Client: An arginine sits in a loop of my target, just ahead of a helix that begins with proline and glycine. What surrounds it? The protein is proline--tRNA ligase from Methanomicrobiales, possibly a single domain, and I have a 68-residue minibinder.

Target: MHGDDRGLILPPDPAPVQVVVIPITIGKRKDEVSAEAAGIERELAGAGFRVKVDSRDIRPGAKYYYWEMRGVPLRLEVGPRDIDAGQVTAVTRLGEKSQVARDALVAGVTGCLASFAATLKERAEAHVRTHIRVSRSMDEVLAAVGDGVTLVPWCGSRECADLIEEKTRAAVLGTDVRSAYLVDVSGPCVACGKQGSTALVGRSY

Starting binder: GKEEIIKAFLELLEELKKYEDYQWLREVYMRYLEDLIEDDSDEEDLEELYEDLKEDIEDVKKRVERRR

Folding the sequences together gives this model.
């Protein structure tokens, strides 16, 4: 089990801020770094990203912790060495570092966010495989709900939800996929066999 | 001088090693220090970064104590 004491981890699509740009504005080249960060923000915003520059004059730990707690998917750091090398340093919320070429900024950031989203999905799927059961038959549902919850394919019909409850005494609790534990459990509905999508089933208490 | 401040800075970073969830903060401050050294920044800039690190370490200590 992996606890994240640094707060939320958000997938890029629902994140209110997808990218935060942190200028490293200490030393003699502060104005140059600030201007570079503003240019990065304008370019990414023009490409449709939800981006912010954090130019606050506060200590680094407070600044970085603020965005970590808010779950921002991607942090871009820019300092004098980055400018000289024609790049920015990209760090995902999961700590993956890479260098993004300044002259291919939009493509690089797009790639970083896509890779991050894929990693989040894989970690959620792995966690479910080890901690939350997946049931693809009514017998498996019955066994799983005796002491927990289970993911099932469900066609979405109230009739099938009622049948599940009748057979297992457990209810469809939701289809919200925002939980870090939820993975895609597509396939034949456990009640009727028609194409279904992921639902969570369990007893209410 | 500068060398004394850098030495004190590095010793202070060693305190962060005992906070497993905050190793990212050590990396951040190393990045800032390296940029100041490469820019040949003056003693005042180094002192300011050192004081910032002291305050951030105190914040880490408080956060760890609250998580009981």
């Amino acid at each position: 089990m992996h606890g994240d004491d640094r707060g939320l981890i958000l997938p890029p699509d629902p994140a209110p801020v997808q990218v935060v740009v942190i200028p490293i504005t200490i030393g003699k080249r502060k104005d140059e770094v600030s201007a570079e960060a503003a240019g990065i923000e304008r370019e990414l915003a023009g490409a449709g990203f939800r981006v912010k520059v954090d130019s606050r004059d506060i200590r680094p730990g407070a600044k970085y912790y603020y965005w970590e707690m808010r779950g921002v998917p991607l942090r871009l750091e820019v300092g004098p060495r980055d400018i000289d090398a024609g790049q920015v340093t990209a760090v995902t919320r999961l700590g993956e570092k890479s260098q993004v070429a300044r002259d291919a900024l939009v493509a690089g950031v797009t790639g970083c966010l896509a890779s991050f989203a894929a990693t989040l999905k894989e970690r959620a799927e792995a966690h479910v495989r080890t901690h939350i059961r997946v049931s693809r038959s009514m017998d498996e549902v019955l066994a799983a709900v005796g002491d927990g919850v289970t993911l099932v394919p469900w066609c979405g019909s109230r009739e099938c939800a009622d049948l599940i409850e009748e057979k297992t005494r457990a209810a469809v609790l939701g289809t919200d996929v925002r939980s870090a534990y939820l993975v895609d459990v597509s396939g034949p509905c456990v009640a009727c066999g028609k194409q279904g999508s992921t639902a969570l089933v369990g007893r209410s208490y | 001088g500068k060398e004394e401040i850098i030495k004190a800075f590095l010793e202070l970073l060693e305190e962060l090693k005992k906070y497993e969830d905050y190793q990212w903060l050590r990396e951040v401050y190393m990045r800032y220090l390296e940029d100041l050294i490469e820019d040949d920044s003056d003693e005042e800039d180094l002192e300011e970064l050192y004081e910032d690190l002291k305050e951030d370490i105190e914040d880490v200590k408080k956060r760890v104590e609250r998580r009981r």

Consultant: That is target R59, which faces acidic residues on the binder's third helix. The binder's second helix crosses target I24, I26, P60 and Y64, with R81 and K97 nearby. Every structure and outcome here is computed, and none comes from an assay.

Client: What does E55Y/D56W/R67T do to the starting binder?

Consultant: The modelled interaction gets weaker. Binder E55 and D56 both give up salt bridges to target R59, and D56 also loses its hydrogen bonds to the backbone of target G61 and A62. The aromatic replacements pack there but cannot balance the charge. Binder T67 loses hold of target D5 and Y65.

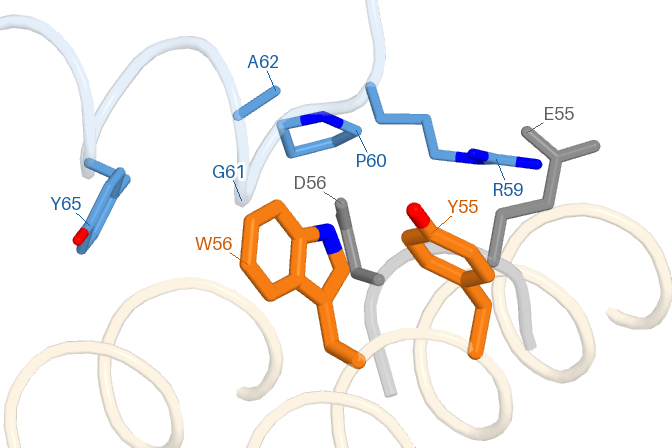
Binder D56W and E55Y near target R59, G61 and A62, with old side chains gray, new ones orange and target residues blue. Here and below, any dashes link polar atoms that lie close in one sampled model; some don't hold up in repeat predictions, and the text doesn't count them.

Client: What about R31L/D35V/E38D?

Consultant: Computed binding goes up, making this variant the working design. Binder L31 keeps packing on target I24, giving up salt bridges to E77 and D82 but ending a like-charge approach to R81. Binder V35 settles against target I26 and P80, while D38 takes over the salt bridge to R81. Nonpolar side chains probably suit this patch, though no substitution is tested alone.

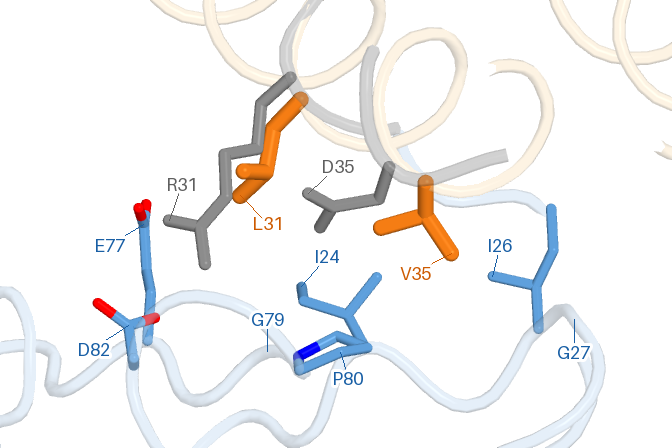
Binder R31L and D35V beside target I24, I26 and P80.

Client: And Y22G/E27M/L36R on top of that?

Consultant: The modelled interaction gets much weaker, with no reliable placement of the binder. Methionine cannot replace binder E27's salt bridge to target K97, arginine brings charge where L36 meets target I26, and glycine may loosen the helix.

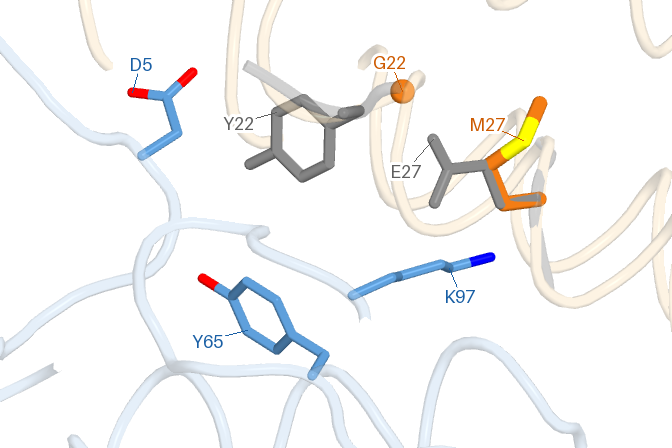
Binder E27M and Y22G overlaid on the earlier pose, with target Y65 and K97.

Client: How does L25Q/V35I/D39W fare?

Consultant: Computed binding drops sharply, and the binder's position becomes uncertain. In the working design, binder D39 hydrogen-bonds to target K28 and V35 fits against I26 and P80. Larger side chains may crowd that corner, while Q25 might disturb the binder's own packing.

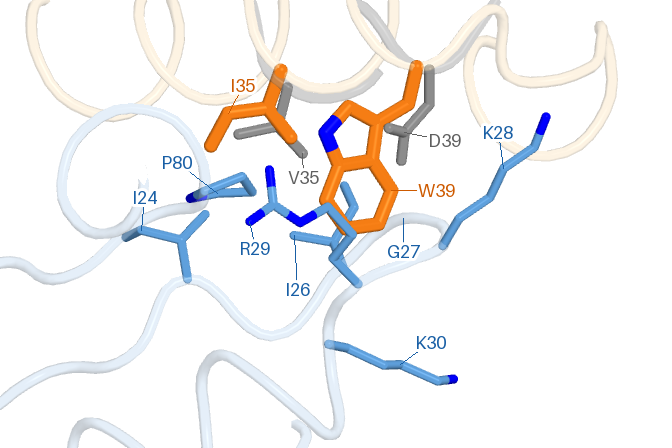
Binder D39W and V35I overlaid on the earlier pose, near target I26, K28 and P80.

Client: What happens with E34N/D39T/I57V?

Consultant: Computed binding holds about level, so the working design stays. Binder N34 drops the salt bridge to target R81, and T39 moves from target K28 to R29. Binder D40 picks up a backbone hydrogen bond to K28, perhaps compensating. Position 57 stays off the interface.

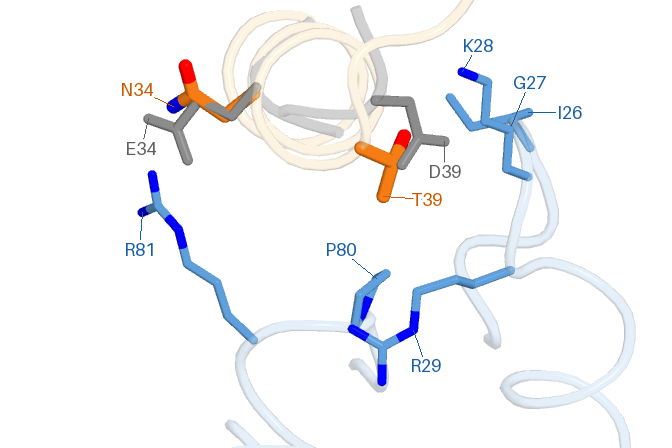
Binder D39T and E34N with target K28, R29 and R81.

Client: And W24M/E27Y/L31V?

Consultant: This gives a far weaker modelled interaction and no dependable pose. It removes binder W24's ring from target Y64 and Y65, takes away the charge that pairs with target K97, and shortens the side chain reaching target I24. Any of these could matter.

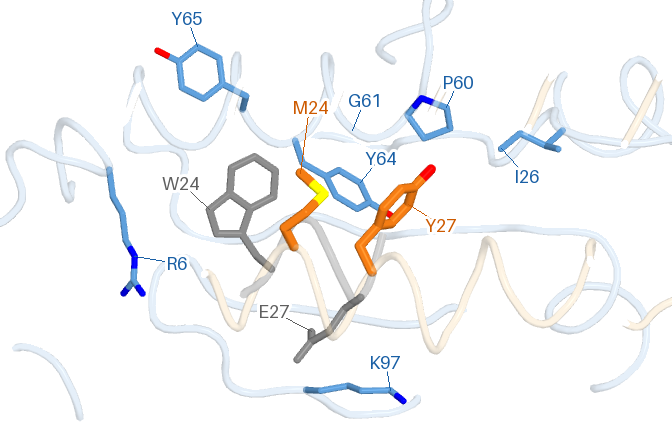
Binder E27Y and W24M with target Y64, Y65 and K97.

Client: What does E34R/L49N/D59N do?

Consultant: Computed binding goes down. Binder R34 puts a positive charge beside target R81, where glutamate forms a salt bridge. Binder N59 loses its bridge to target R59, and N49 only grazes target I26. Poorer charge matching is a plausible cause.

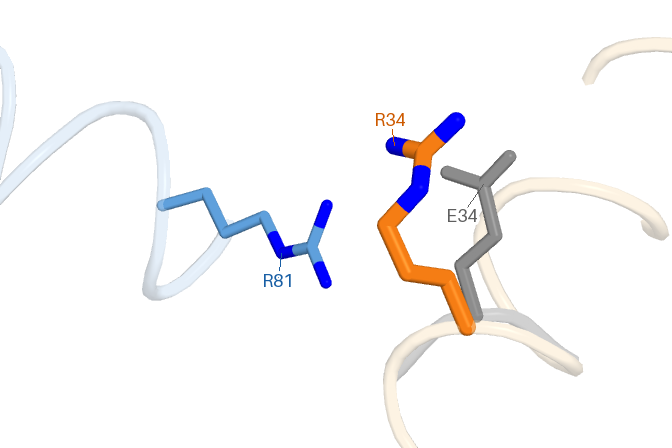
Binder E34R beside target R81.

Client: How about L25K/Y32L/D39N?

Consultant: The modelled interaction weakens greatly, leaving the binder without a convincing placement. Binder Y32 spans target I24, I26 and P60, which leucine may be too small to do. The added charge at binder 25, or the change facing target K28, could also contribute.

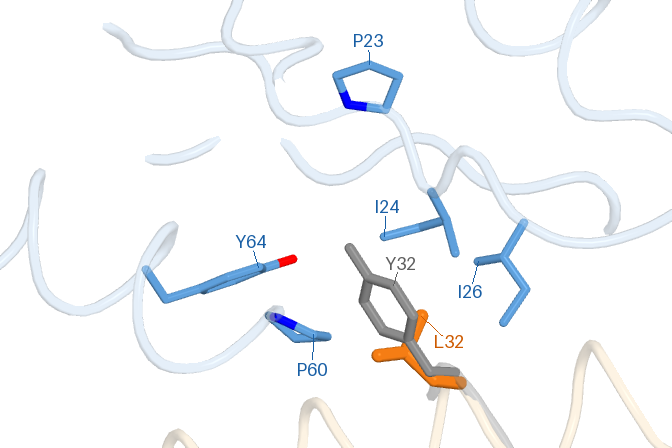
Binder Y32L overlaid on the earlier pose, with target I24, I26 and P60.

Client: What comes of E11R/E34N/E48K?

Consultant: The modelled interaction gets stronger, and these substitutions join the working design. The contacts don't explain it: binder N34 trades a salt bridge to target R81 for a faint touch, and neither R11 nor K48 steadily meets the target. Making this acidic binder less negative might help.

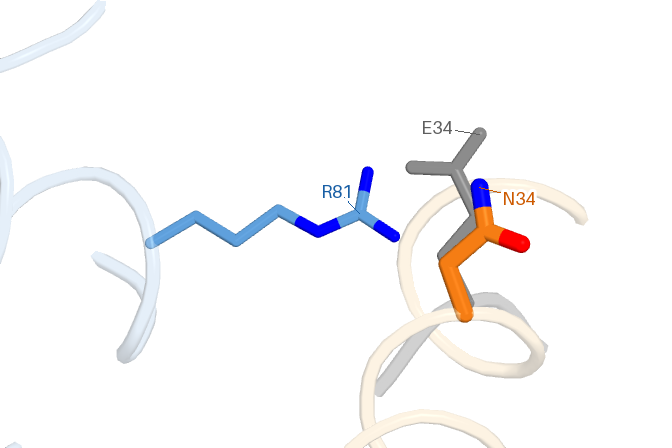
Binder E34N beside target R81.

Client: And D42E/E55V/K61R?

Consultant: Computed binding hardly moves, and nothing is carried forward. Binder V55 still packs on target R59 without the salt bridge, perhaps because binder D56 and D59 still supply negative charge. Positions 42 and 61 lie away from the target.

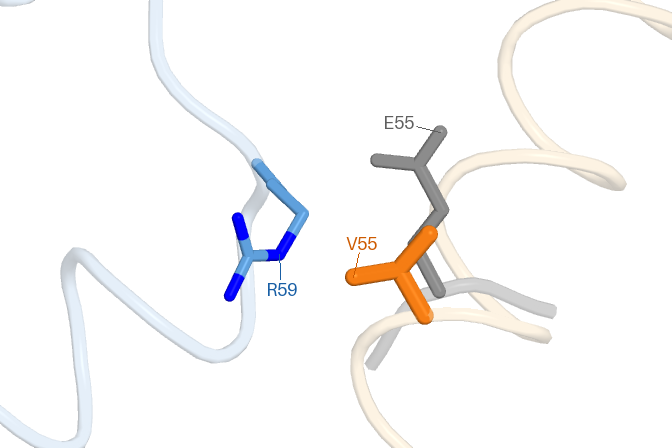
Binder E55V beside target R59.

Client: What about E55Y/D56K/R63I?

Consultant: Computed binding falls steeply, and no trustworthy pose emerges. Binder K56 would face target R59 with a like charge and cannot accept the backbone hydrogen bonds that aspartate does. Binder Y55 removes another acid, and I63 replaces an arginine resting on target Y65.

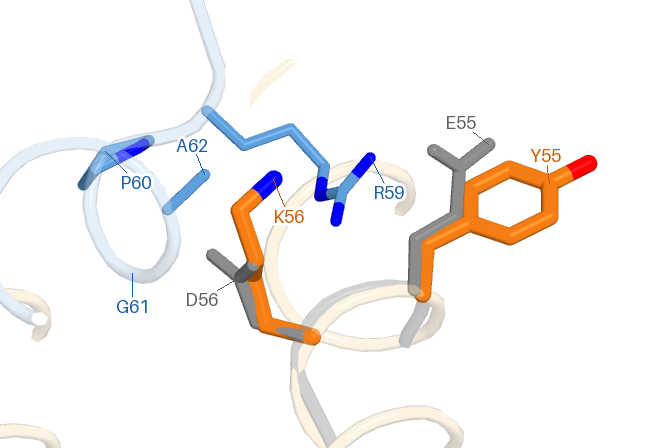
Binder D56K and E55Y overlaid on the earlier pose, near target R59, G61 and A62.

Client: How does E27D/D39Q/E55Q compare?

Consultant: The modelled interaction is essentially unchanged, as is the working design. Binder D27 keeps the salt bridge to target K97, and Q39 preserves the hydrogen bonds to target K28 without a charge. Binder Q55 loses its bridge but still lies against target R59.

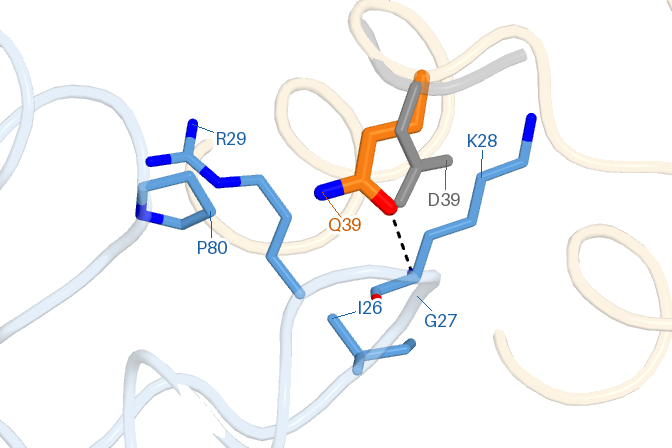
Binder D39Q with target G27 and K28.

Client: And Y29W/Y32F/R67Y?

Consultant: Down goes computed binding. Binder W29 still meets target P60, and F32 keeps the tyrosine's contacts while adding target Y64. Binder Y67, however, loses the salt bridge to target D5 and the hydrogen bond to G3, and D56 lets go of target A62. Those polar losses may outweigh the packing.

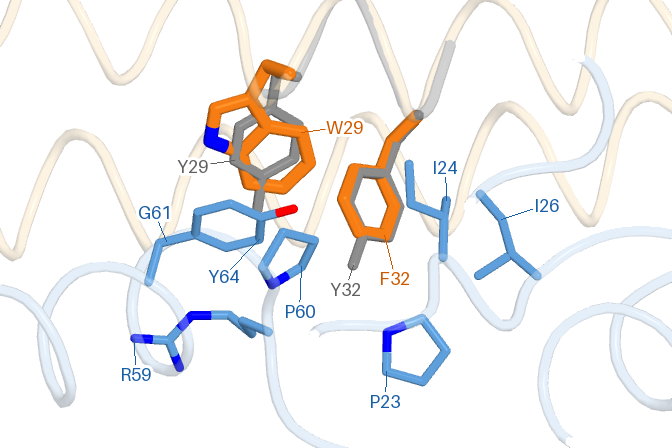
Binder Y32F and Y29W with target I24, I26, P60 and Y64.

Client: What does L46F/D52N/V60Q give?

Consultant: A stronger modelled interaction, so it becomes the working design. Binder N52 packs on target R59 as aspartate does, and F46 and Q60 make no steady target contact. Elsewhere, binder W24 gains target G61, V28 gains P60, and L49 gains I26, suggesting that the helices settle more snugly.

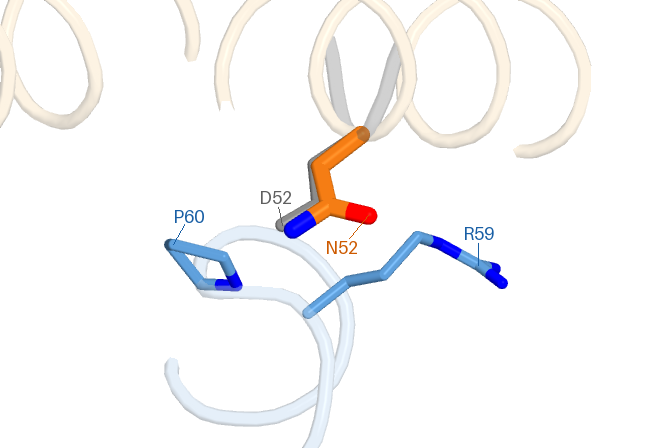
Binder D52N with target R59 and P60.

Client: How about V35N/N52L/E55Q?

Consultant: Computed binding declines. Binder N35 hydrogen-bonds to the backbone of target R81 but leaves I26, as does binder L49, and D39 loosens from target K28. Binder L52 adds target P60, while Q55 only brushes R59. Reduced nonpolar cover over I26 may be the cost.

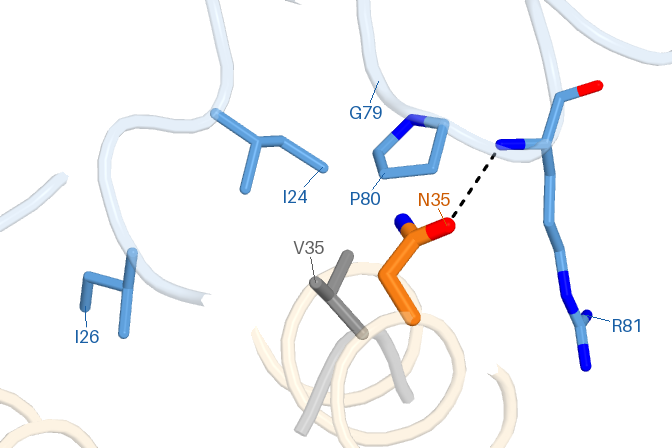
Binder V35N with target I26, P80 and R81.

Client: And L31F/D39E/D56S?

Consultant: The modelled interaction becomes far weaker. Binder S56 loses the salt bridge to target R59 and the hydrogen bonds to G61 and A62. Binder E39 keeps its contacts with target K28, but bulkier F31 reaches target E77 and may shift the helix: binder V35 and L49 leave target I26, and W24 leaves Y64.

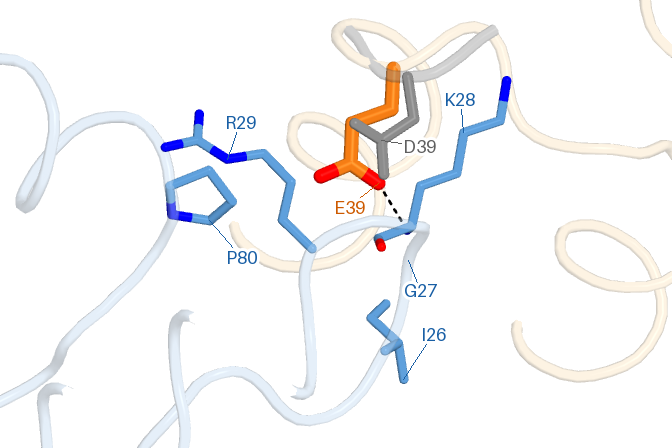
Binder D39E with target G27 and K28.

Client: Which design is best overall?

Consultant: The one combining R31L/D35V/E38D, E11R/E34N/E48K and L46F/D52N/V60Q. Its predicted binding is far stronger than the starting binder's, and its modelled interface is confident.

Final binder: GKEEIIKAFLRLLEELKKYEDYQWLREVYMLYLNVLIDDDSDEEDFEKLYENLKEDIEDQKKRVERRR

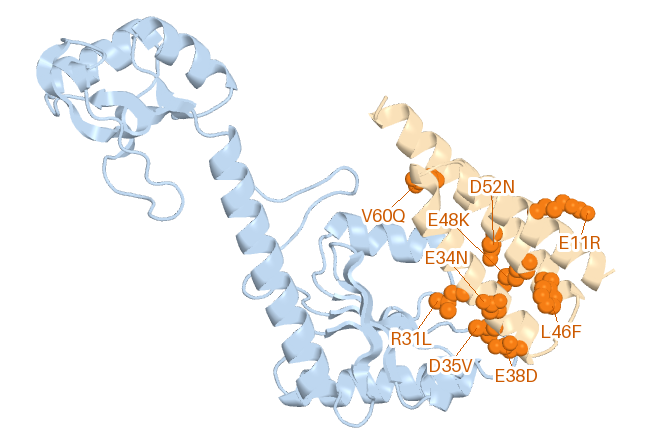
The final complex, with the target pale blue, the binder pale orange and side chains that differ from the start as orange spheres.

Client: So what does this target want from a binder?

Consultant: The predictions favor nonpolar cover over target I24, I26, P60 and Y64, supplied by aromatic binder W24, Y29 and Y32 and aliphatic V28, L31, V35, L36 and L49. Around that patch, they favor acids at binder 27 for target K97, at 38 for R81, and at 56 and 59 for R59. Binder D56 also hydrogen-bonds to the backbone of target G61 and A62, and every variant replacing it has weaker computed binding. Binder R67 near target D5 looks worth keeping.

There is more freedom at binder 55, which tolerates valine or glutamine, and at 34, where asparagine serves. Aspartate or glutamine at binder 39 can hold the backbone of target K28.

Since the substitutions come in groups, individual effects remain inferences. The predictions lean against positive charges facing target R59 or R81, polar side chains over I26, extra bulk at binder 31 or 35, and losing the rings at binder 24 and 32.